Side-chain replacements in a minibinder against a GreA/GreB C-terminal domain protein

A tryptophan, the only one in the target, lay on a strand at the binding site, among nonpolar side chains fringed by lysines and polar loops. The target was a Bacteroidota protein containing a transcription elongation factor GreA/GreB C-terminal domain, and the binder was a helical protein of 68 residues. Plausible as they may be, all structures and binding effects described here were computed, not measured.

Target sequence: MITETQLILCKSDFELLKRHVQNIRHAATVEGRTAARLAAELEQSNIVEDAQEMPADVIRLYSRVTIDFTEKGQTLHIQLVPPSQANLSQNRISILTPLGMALIGYRQGQTISWEMPAGKKTVYIKEVGNEGV

Starting binder: NKKKKLKKLMEEVKELLEMQLPPEEAQEYWDLAEKIAEKDPEFQKRLMEHEDDFLQFVVQEIEEEEQQ

This is the structural model for those sequences.
């Protein structure tokens, strides 16, 4: 079953991701493989020029996100940030990590999957918070 | 059993680190977590008690160890 989901990105996020993805998409690493997946999704993305018009339930830079790992019932509460502001102990995760790249541009209620060395990971996006973004 | 559950939980910690950090930093965190888990039976017990927030628990323990 093929499910087509179009990413929704504000222009600034799109430009940041496009630049990063072009730099690493061919690397034989988890980051490279995740970037290659994101590169394909970026080509089909819906770019929102005015950030104030971004839907409130779409993951963007600075979004606070609650995700559930569907196989284990484990839940994570994170905030996506630029790499320079990352801090794992405060749950601030760079948008350029495998998890960050997998989530950006998706919406609350969606289920997504990506490849990790130990196998495919599947998460459900339980809640997206964009207040004050 | 207990040994099998700890191994599985530590593998989950490793995966969470790898998805949330740059690779060199993920490896540093993993090496420290593995070292702490090996040396400290109380850490292993406390980790198993933190089912809902075990990654944050591990991260806090690592950062406390590095500050000493």
């Amino acid at each position: 079953m093929i499910t087509e989901t179009q990413l929704i990105l504000c222009k600034s996020d799109f430009e940041l991701l496009k630049r990063h993805v072009q730099n690493i998409r061919h690397a034989a690493t988890v980051e490279g493989r995740t970037a290659a997946r994101l590169a394909a999704e970026l080509e089909q993305s819906n770019i929102v020029e005015d950030a104030q018009e971004m839907p409130a339930d779409v993951i963007r830079l600075y979004s606070r996100v609650t995700i559930d790992f569907t196989e284990k019932g484990q839940t994570l509460h994170i905030q996506l940030v630029p790499p320079s502001q990352a801090n794992l102990s405060q749950n601030r995760i760079s948008i350029l990590t495998p998890l960050g790249m997998a989530l950006i541009g998706y919406r609350q209620g969606q289920t997504i999957s990506w490849e990790m060395p130990a196998g495919k990971k599947t998460v459900y996006i339980k809640e997206v918070g964009n207040e004050g973004v | 059993n207990k040994k099998k559950k700890l191994k599985k939980l530590m593998e989950e910690v490793k995966e969470l680190l790898e998805m949330q950090l740059p690779p060199e930093e993920a490896q540093e965190y993993w090496d420290l977590a593995e070292k702490i888990a090996e040396k400290d039976p109380e850490f292993q017990k406390r980790l198993m008690e933190h089912e809902d927030d075990f990654l944050q628990f591990v991260v806090q323990e690592i950062e406390e160890e590095e500050q000493q």

In the starting model, binder Met19, on helix 1, rested against target Trp114, Phe69, Leu99 and Met116 and formed a backbone-to-backbone hydrogen bond with Leu99. Binder helix 2 began beside target Glu31, and helix 4 lay against the target loop bearing Leu88 and Ser89. Each variant was built on, and compared with, the best design so far, called the incumbent.

Variant 1. With E12D/E15R in place, predicted binding was far weaker than for the incumbent. On binder helix 1, Glu12 had formed a salt bridge with target Lys72, while Glu15 had bridged to target Lys121 and touched Ala118. The variant could not be placed reliably on the target. Aspartate shortens the reach of one acid, and arginine brings a positive charge toward a lysine, so either might have contributed.

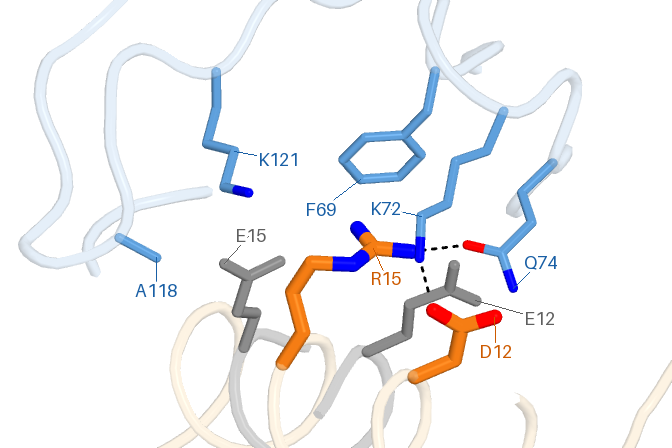
E12D/E15R near target Lys72, Ala118 and Lys121, with old side chains in gray, new ones in orange and target residues in blue. Each close-up shows one of several predicted models, with close polar atoms joined by dashes; the text follows the consensus of the predictions, so the two can differ.

Variant 2. With F54Y/Q56E introduced, the computed affinity held steady. On binder helix 4, Tyr54 lay against target Gln74 as Phe54 had done. Binder Gln56 had contacted target Ser89, whereas Glu56 only grazed target Asn91. These polar surroundings apparently accommodated an added hydroxyl and charge without rewarding them, and the incumbent was retained.

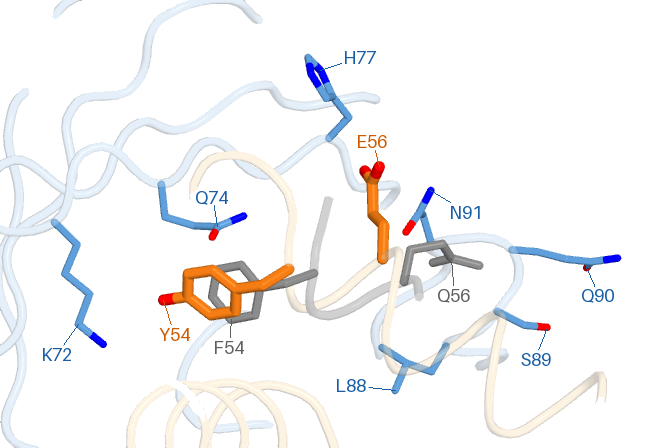
F54Y/Q56E with target Gln74, Ser89 and Asn91.

Variant 3. The E18D/Q20R change seemed to hurt predicted binding badly. On binder helix 1, Glu18 had only skimmed target Pro98, Met116 and Pro117, but Gln20 had nestled among target Leu88, Ile93 and Leu99. No dependable bound arrangement emerged. A long, charged arginine would plausibly fit poorly among these aliphatic residues, although a cost from Asp18 could not be excluded.

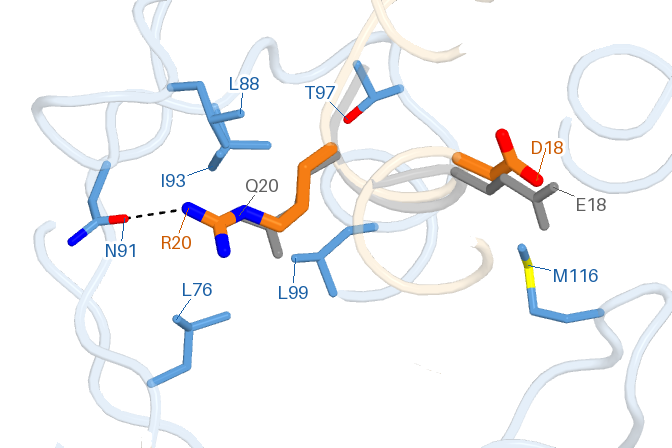
E18D/Q20R near target Leu88, Ile93, Leu99 and Met116.

Variant 4. With Q20R/L21F applied, modelled binding was greatly reduced. Binder Leu21, in the loop after helix 1, had leaned on target Leu88 alongside binder Gln20, and the variant again lacked a credible docking position. A second large loss involving Arg20 strengthened the suspicion against it, though the bulkier Phe21 might also have crowded the target leucine.

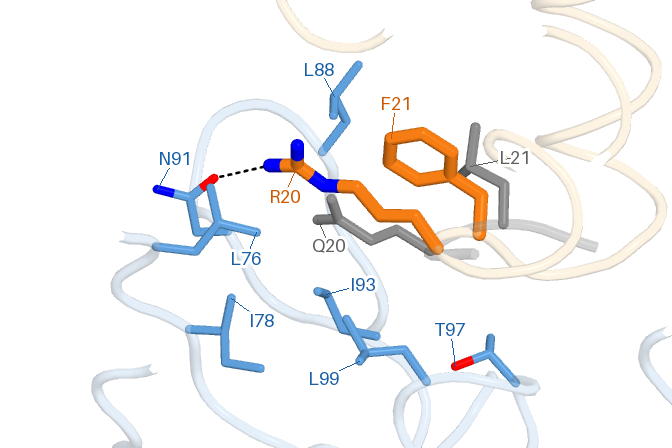
Q20R/L21F near target Leu88, Ile93 and Leu99.

Variant 5. For the Q20I/P23T variant, binding was expected to be on par with the incumbent's. Binder Ile20 kept the contacts with target Leu88 and Ile93 but not Leu99. At the start of binder helix 2, Pro23 had simply rested on target Glu31, whereas Thr23 hydrogen-bonded to it through both backbone and side chain. Meanwhile, binder Leu16 shifted from target Phe69 to Leu76, and binder Met19 lost its packing against target Leu99. Gains and losses may have cancelled, and neither replacement was kept.

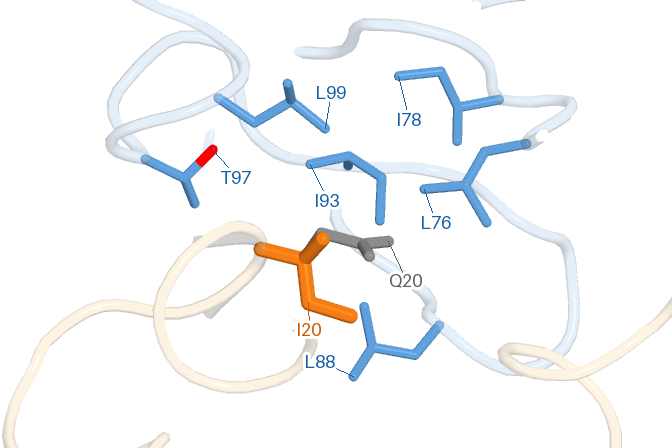
Q20I with target Leu76, Leu88, Ile93 and Leu99.

Variant 6. With Q20A/L21Y in place, binding was predicted to be much weaker than for the incumbent. The model gave no trustworthy complex in which to trace contacts. Alanine would leave largely empty the space that binder Gln20 had filled beside target Ile93 and Leu99, while tyrosine would set a large ring next to target Leu88. Either could have upset the fit.

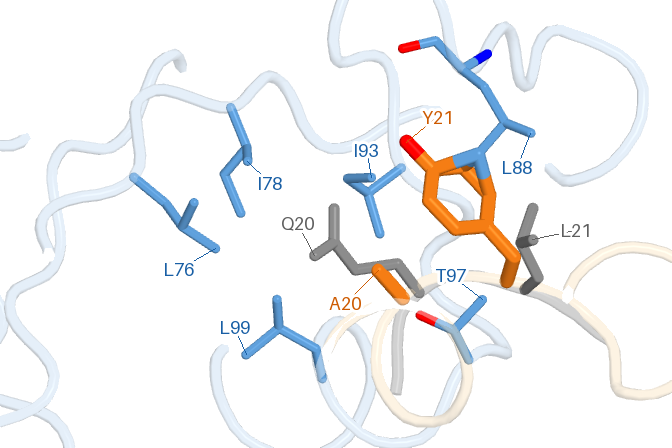
Q20A/L21Y near target Leu88, Ile93 and Leu99.

Variant 7. With E18Q/V59A introduced, the predicted affinity fell. Binder Gln18 brushed target Pro98, Met116 and Pro117 just as the glutamate had. On binder helix 4, Ala59 still met target Leu88 and Ser89, and binder Leu55 gained a contact with Leu88. The contacts thus offered no clear explanation, though alanine would cover the target leucine less fully than valine.

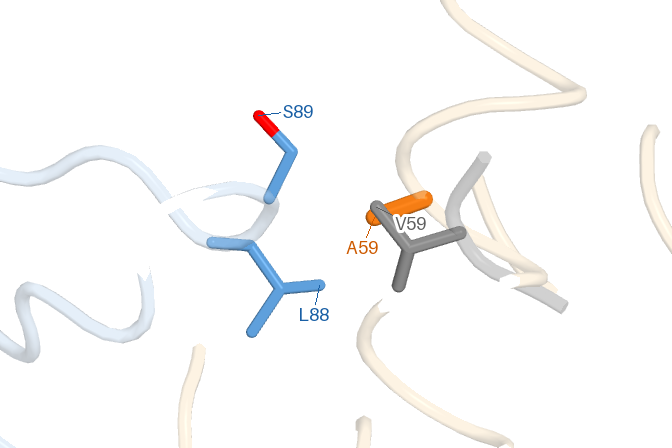
V59A with target Leu88 and Ser89.

Variant 8. The P23S/F54P change seemed to help predicted binding. Binder Ser23 touched target Thr29 and hydrogen-bonded to target Glu31 through backbone and side chain, while binder Pro54 retained little of the phenylalanine's contact with target Gln74. Unlike proline, serine offers an amide hydrogen and a hydroxyl to a carboxylate. Thr23 had made the same bonds in variant 5 without a net gain, however, so serine could not be given sole credit. This variant became the incumbent.

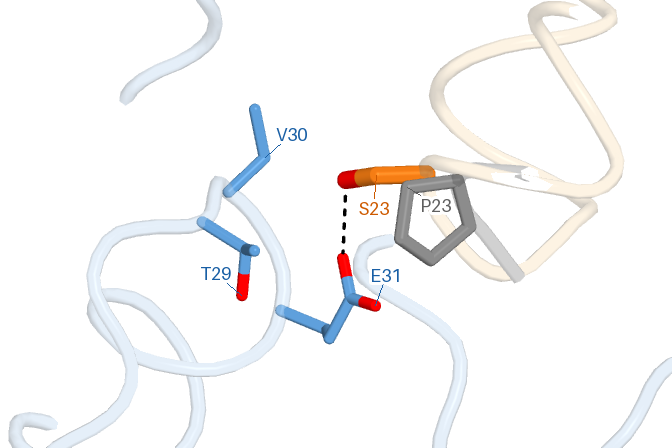
P23S with target Thr29, Val30 and Glu31.

Variant 9. With Q20T/P22N applied, modelled binding was enhanced. Binder Thr20 contacted only target Ile93, giving up the glutamine's reach to Leu88 and Leu99. In the adjoining binder loop, Asn22 remained as marginal to target Glu31 and Thr97 as the proline had been, while binder Met19 gained a contact with target Lys121. A compact side chain or a more flexible loop may have let helix 1 settle better. Both replacements joined P23S/F54P in the new incumbent.

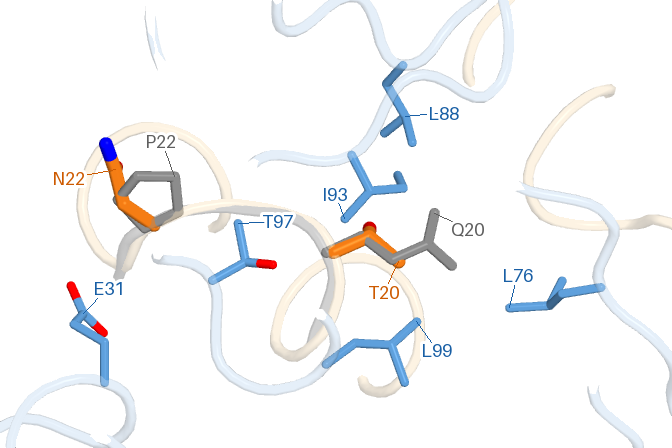
Q20T/P22N with target Glu31, Leu88, Ile93 and Thr97.

Variant 10. For the L16N/E18I variant, binding was expected to be far weaker than the incumbent's. Leu16, on binder helix 1, had packed against target Phe69, whereas binder Glu18 had been peripheral. The variant found no convincing position on the target. Placing a short polar amide against the aromatic ring was a plausible cause, but its effect was not separated from that of Ile18.

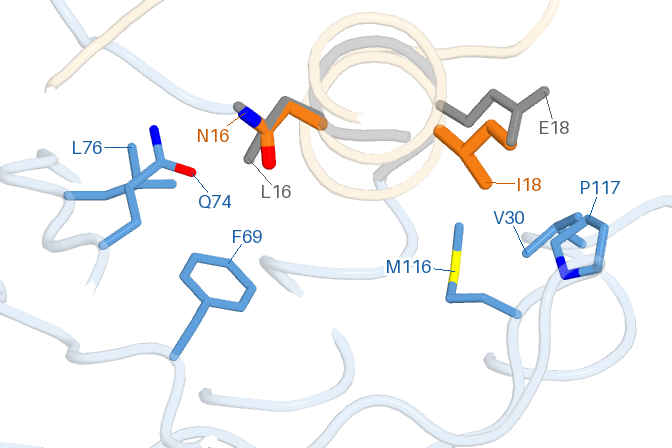
L16N/E18I laid onto the earlier design's pose, near target Phe69, Met116 and Pro117.

Variant 11. With E12Y/L21Y in place, computed binding was far weaker than for the incumbent. Binder Glu12 by then only grazed target Lys72 and Gln74, and Tyr12 packed against both. Binder Tyr21 kept the contact with target Leu88, binder Thr20 gained one, and binder Glu51 formed a backbone hydrogen bond to target Gln74. Despite these additions, binder Met19 lost its packing on target Leu99, suggesting that the rings had disturbed the central fit. An aromatic residue at binder position 21 had also accompanied the losses in variants 4 and 6.

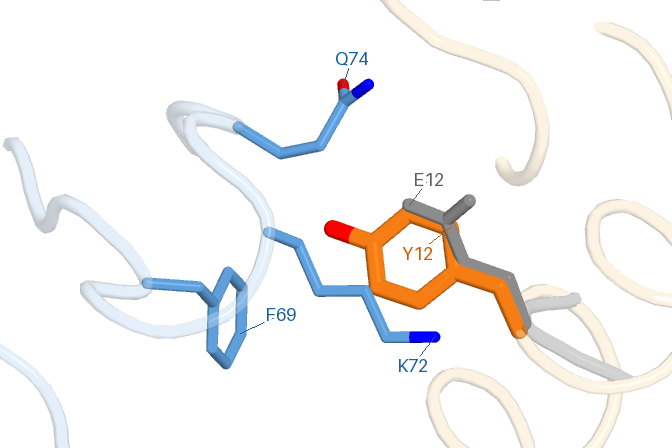
E12Y with target Phe69, Lys72 and Gln74.

Variant 12. With L6V/E61M introduced, the modelled affinity was essentially unchanged. Neither binder position, on helices 1 and 4 respectively, made lasting contact with the target before or after replacement, which probably explained the indifference. A new hydrogen bond from binder Glu12 to target Gln74 brought no evident benefit, and the incumbent stood.

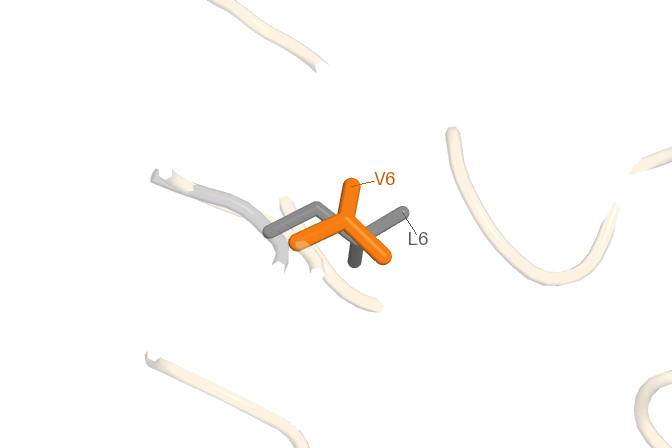
L6V, with no target residue close enough to be drawn.

Variant 13. The M19Q/T20W change seemed to damage predicted binding severely. Binder Met19 had engaged target Phe69, Leu99, Trp114, Met116 and Lys121, and binder Thr20 had touched target Ile93. No reliable complex was obtained. Glutamine resembles methionine in length but would bury a polar amide in a largely nonpolar pocket, and tryptophan needs far more room than threonine. Either might have sufficed.

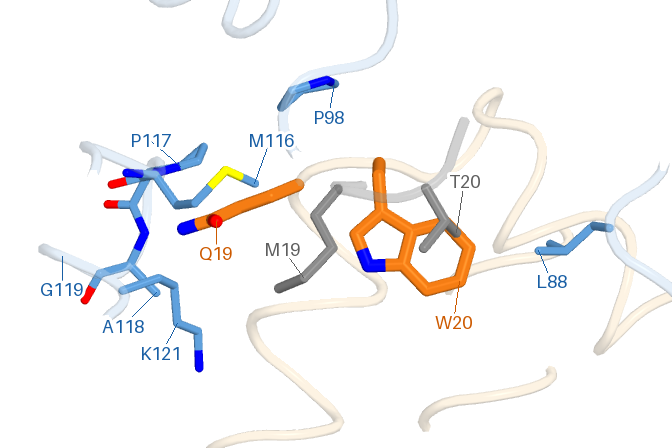
M19Q/T20W laid onto the earlier design's pose, near target Leu88, Pro98, Met116 and Lys121.

Variant 14. With E15L/Q56A applied, predicted binding was reduced. Binder Leu15 packed against target Met116 and Lys121, but the salt bridge to that lysine was gone. In the incumbent, binder Gln56 had touched target Ser89 and hydrogen-bonded to target Asn91 and the Leu88 backbone; Ala56 kept none of these contacts. The added nonpolar packing apparently did not repay the polar interactions lost at the two positions.

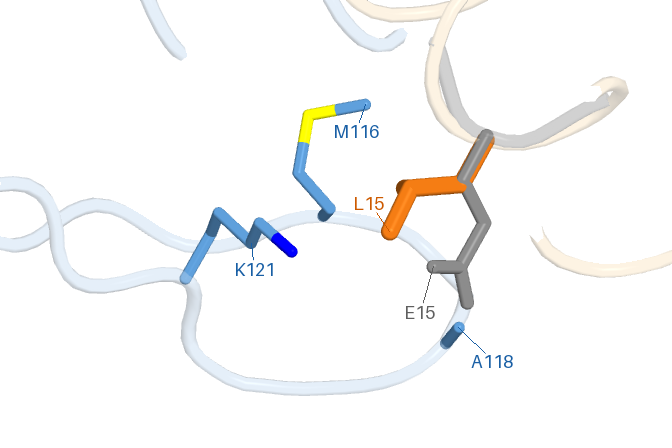
E15L with target Met116, Ala118 and Lys121.

Variant 15. For the L16Q/V59D variant, binding was expected to fall far below the incumbent's. Binder Gln16 left target Phe69 and hydrogen-bonded to target Gln74, while binder Asp59 stayed against target Leu88 and bonded to the Ser89 backbone. Binder Tyr29 gained a contact with target Leu88, but binder Met19, Leu21 and Gln56 lost packing against target Lys121, Leu88 and Ser89, respectively. New hydrogen bonds seemed a poor exchange for hydrophobic packing, consistent with variant 10.

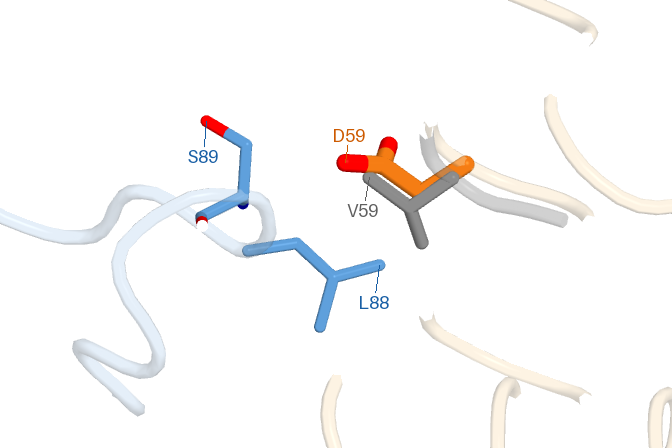
V59D with target Leu88 and Ser89.

Variant 16. With L55V/E63D in place, modelled binding was weaker than for the incumbent. Both replacements shortened side chains on binder helix 4. Val55 scarcely reached target Leu88, on which Leu55 had packed, and Asp63 lost the glutamate's hydrogen bond to target Ser89. Binder Thr20 gained a contact with target Leu88, but this apparently did not offset the lost reach.

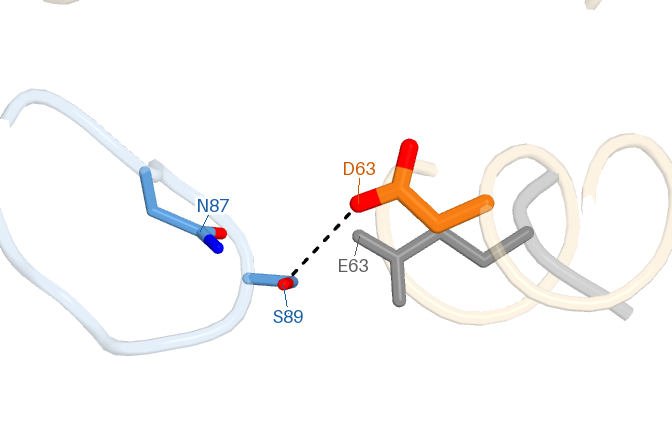
E63D with target Asn87 and Ser89.

Variant 17. With E12Q/D52L introduced, the predicted affinity held steady. Binder Gln12 packed on target Lys72 and hydrogen-bonded to target Gln74, both of which the glutamate had only brushed. Leu52, in a binder loop, remained at the fringe of target Gln74, as the aspartate had been. Neither negative charge appeared necessary in this background, and the incumbent was retained.

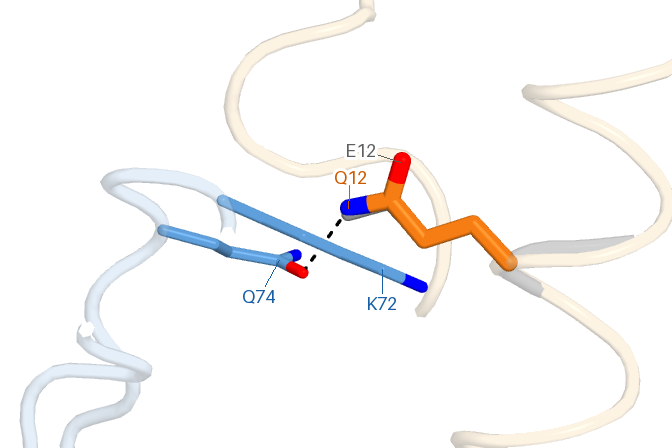
E12Q with target Lys72 and Gln74.

The best design overall was variant 9, carrying Q20T/P22N/P23S/F54P. It was predicted to bind far better than the starting design, with a confidently modelled interface.

Final binder: NKKKKLKKLMEEVKELLEMTLNSEEAQEYWDLAEKIAEKDPEFQKRLMEHEDDPLQFVVQEIEEEEQQ

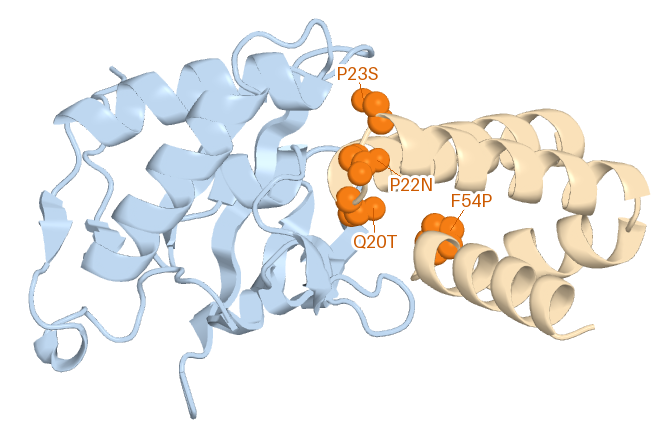
The final complex, with the target in pale blue, the binder in pale orange and side chains differing from the start as orange spheres.

Because the replacements came in pairs, preferences at single positions remained inferences. At the centre, the predictions favored nonpolar side chains: binder Met19 among target Phe69, Leu99, Trp114 and Met116, with its backbone bonded to Leu99, and binder Leu16 against Phe69. Target Leu88 was best covered by aliphatic residues, namely binder Leu21, Leu55 and Val59. Binder position 20 suited a modest, branched side chain beside target Ile93, with threonine retained and isoleucine tolerated.

Around this core, the predictions favored polar side chains matched to their partners: binder Glu15 for target Lys121, Ser23 for target Glu31, Gln56 for target Asn91 and the Leu88 backbone, and Glu63 for target Ser89. They argued against polar residues at binder positions 16 and 19, an aromatic ring at 21, arginine, tryptophan or alanine at 20, and loss of the acid at 15. Shortening the helix 4 side chains that reached the target's Leu88–Ser89 loop was likewise disfavored, and added contacts at the rim did not make up for a disturbed hydrophobic core.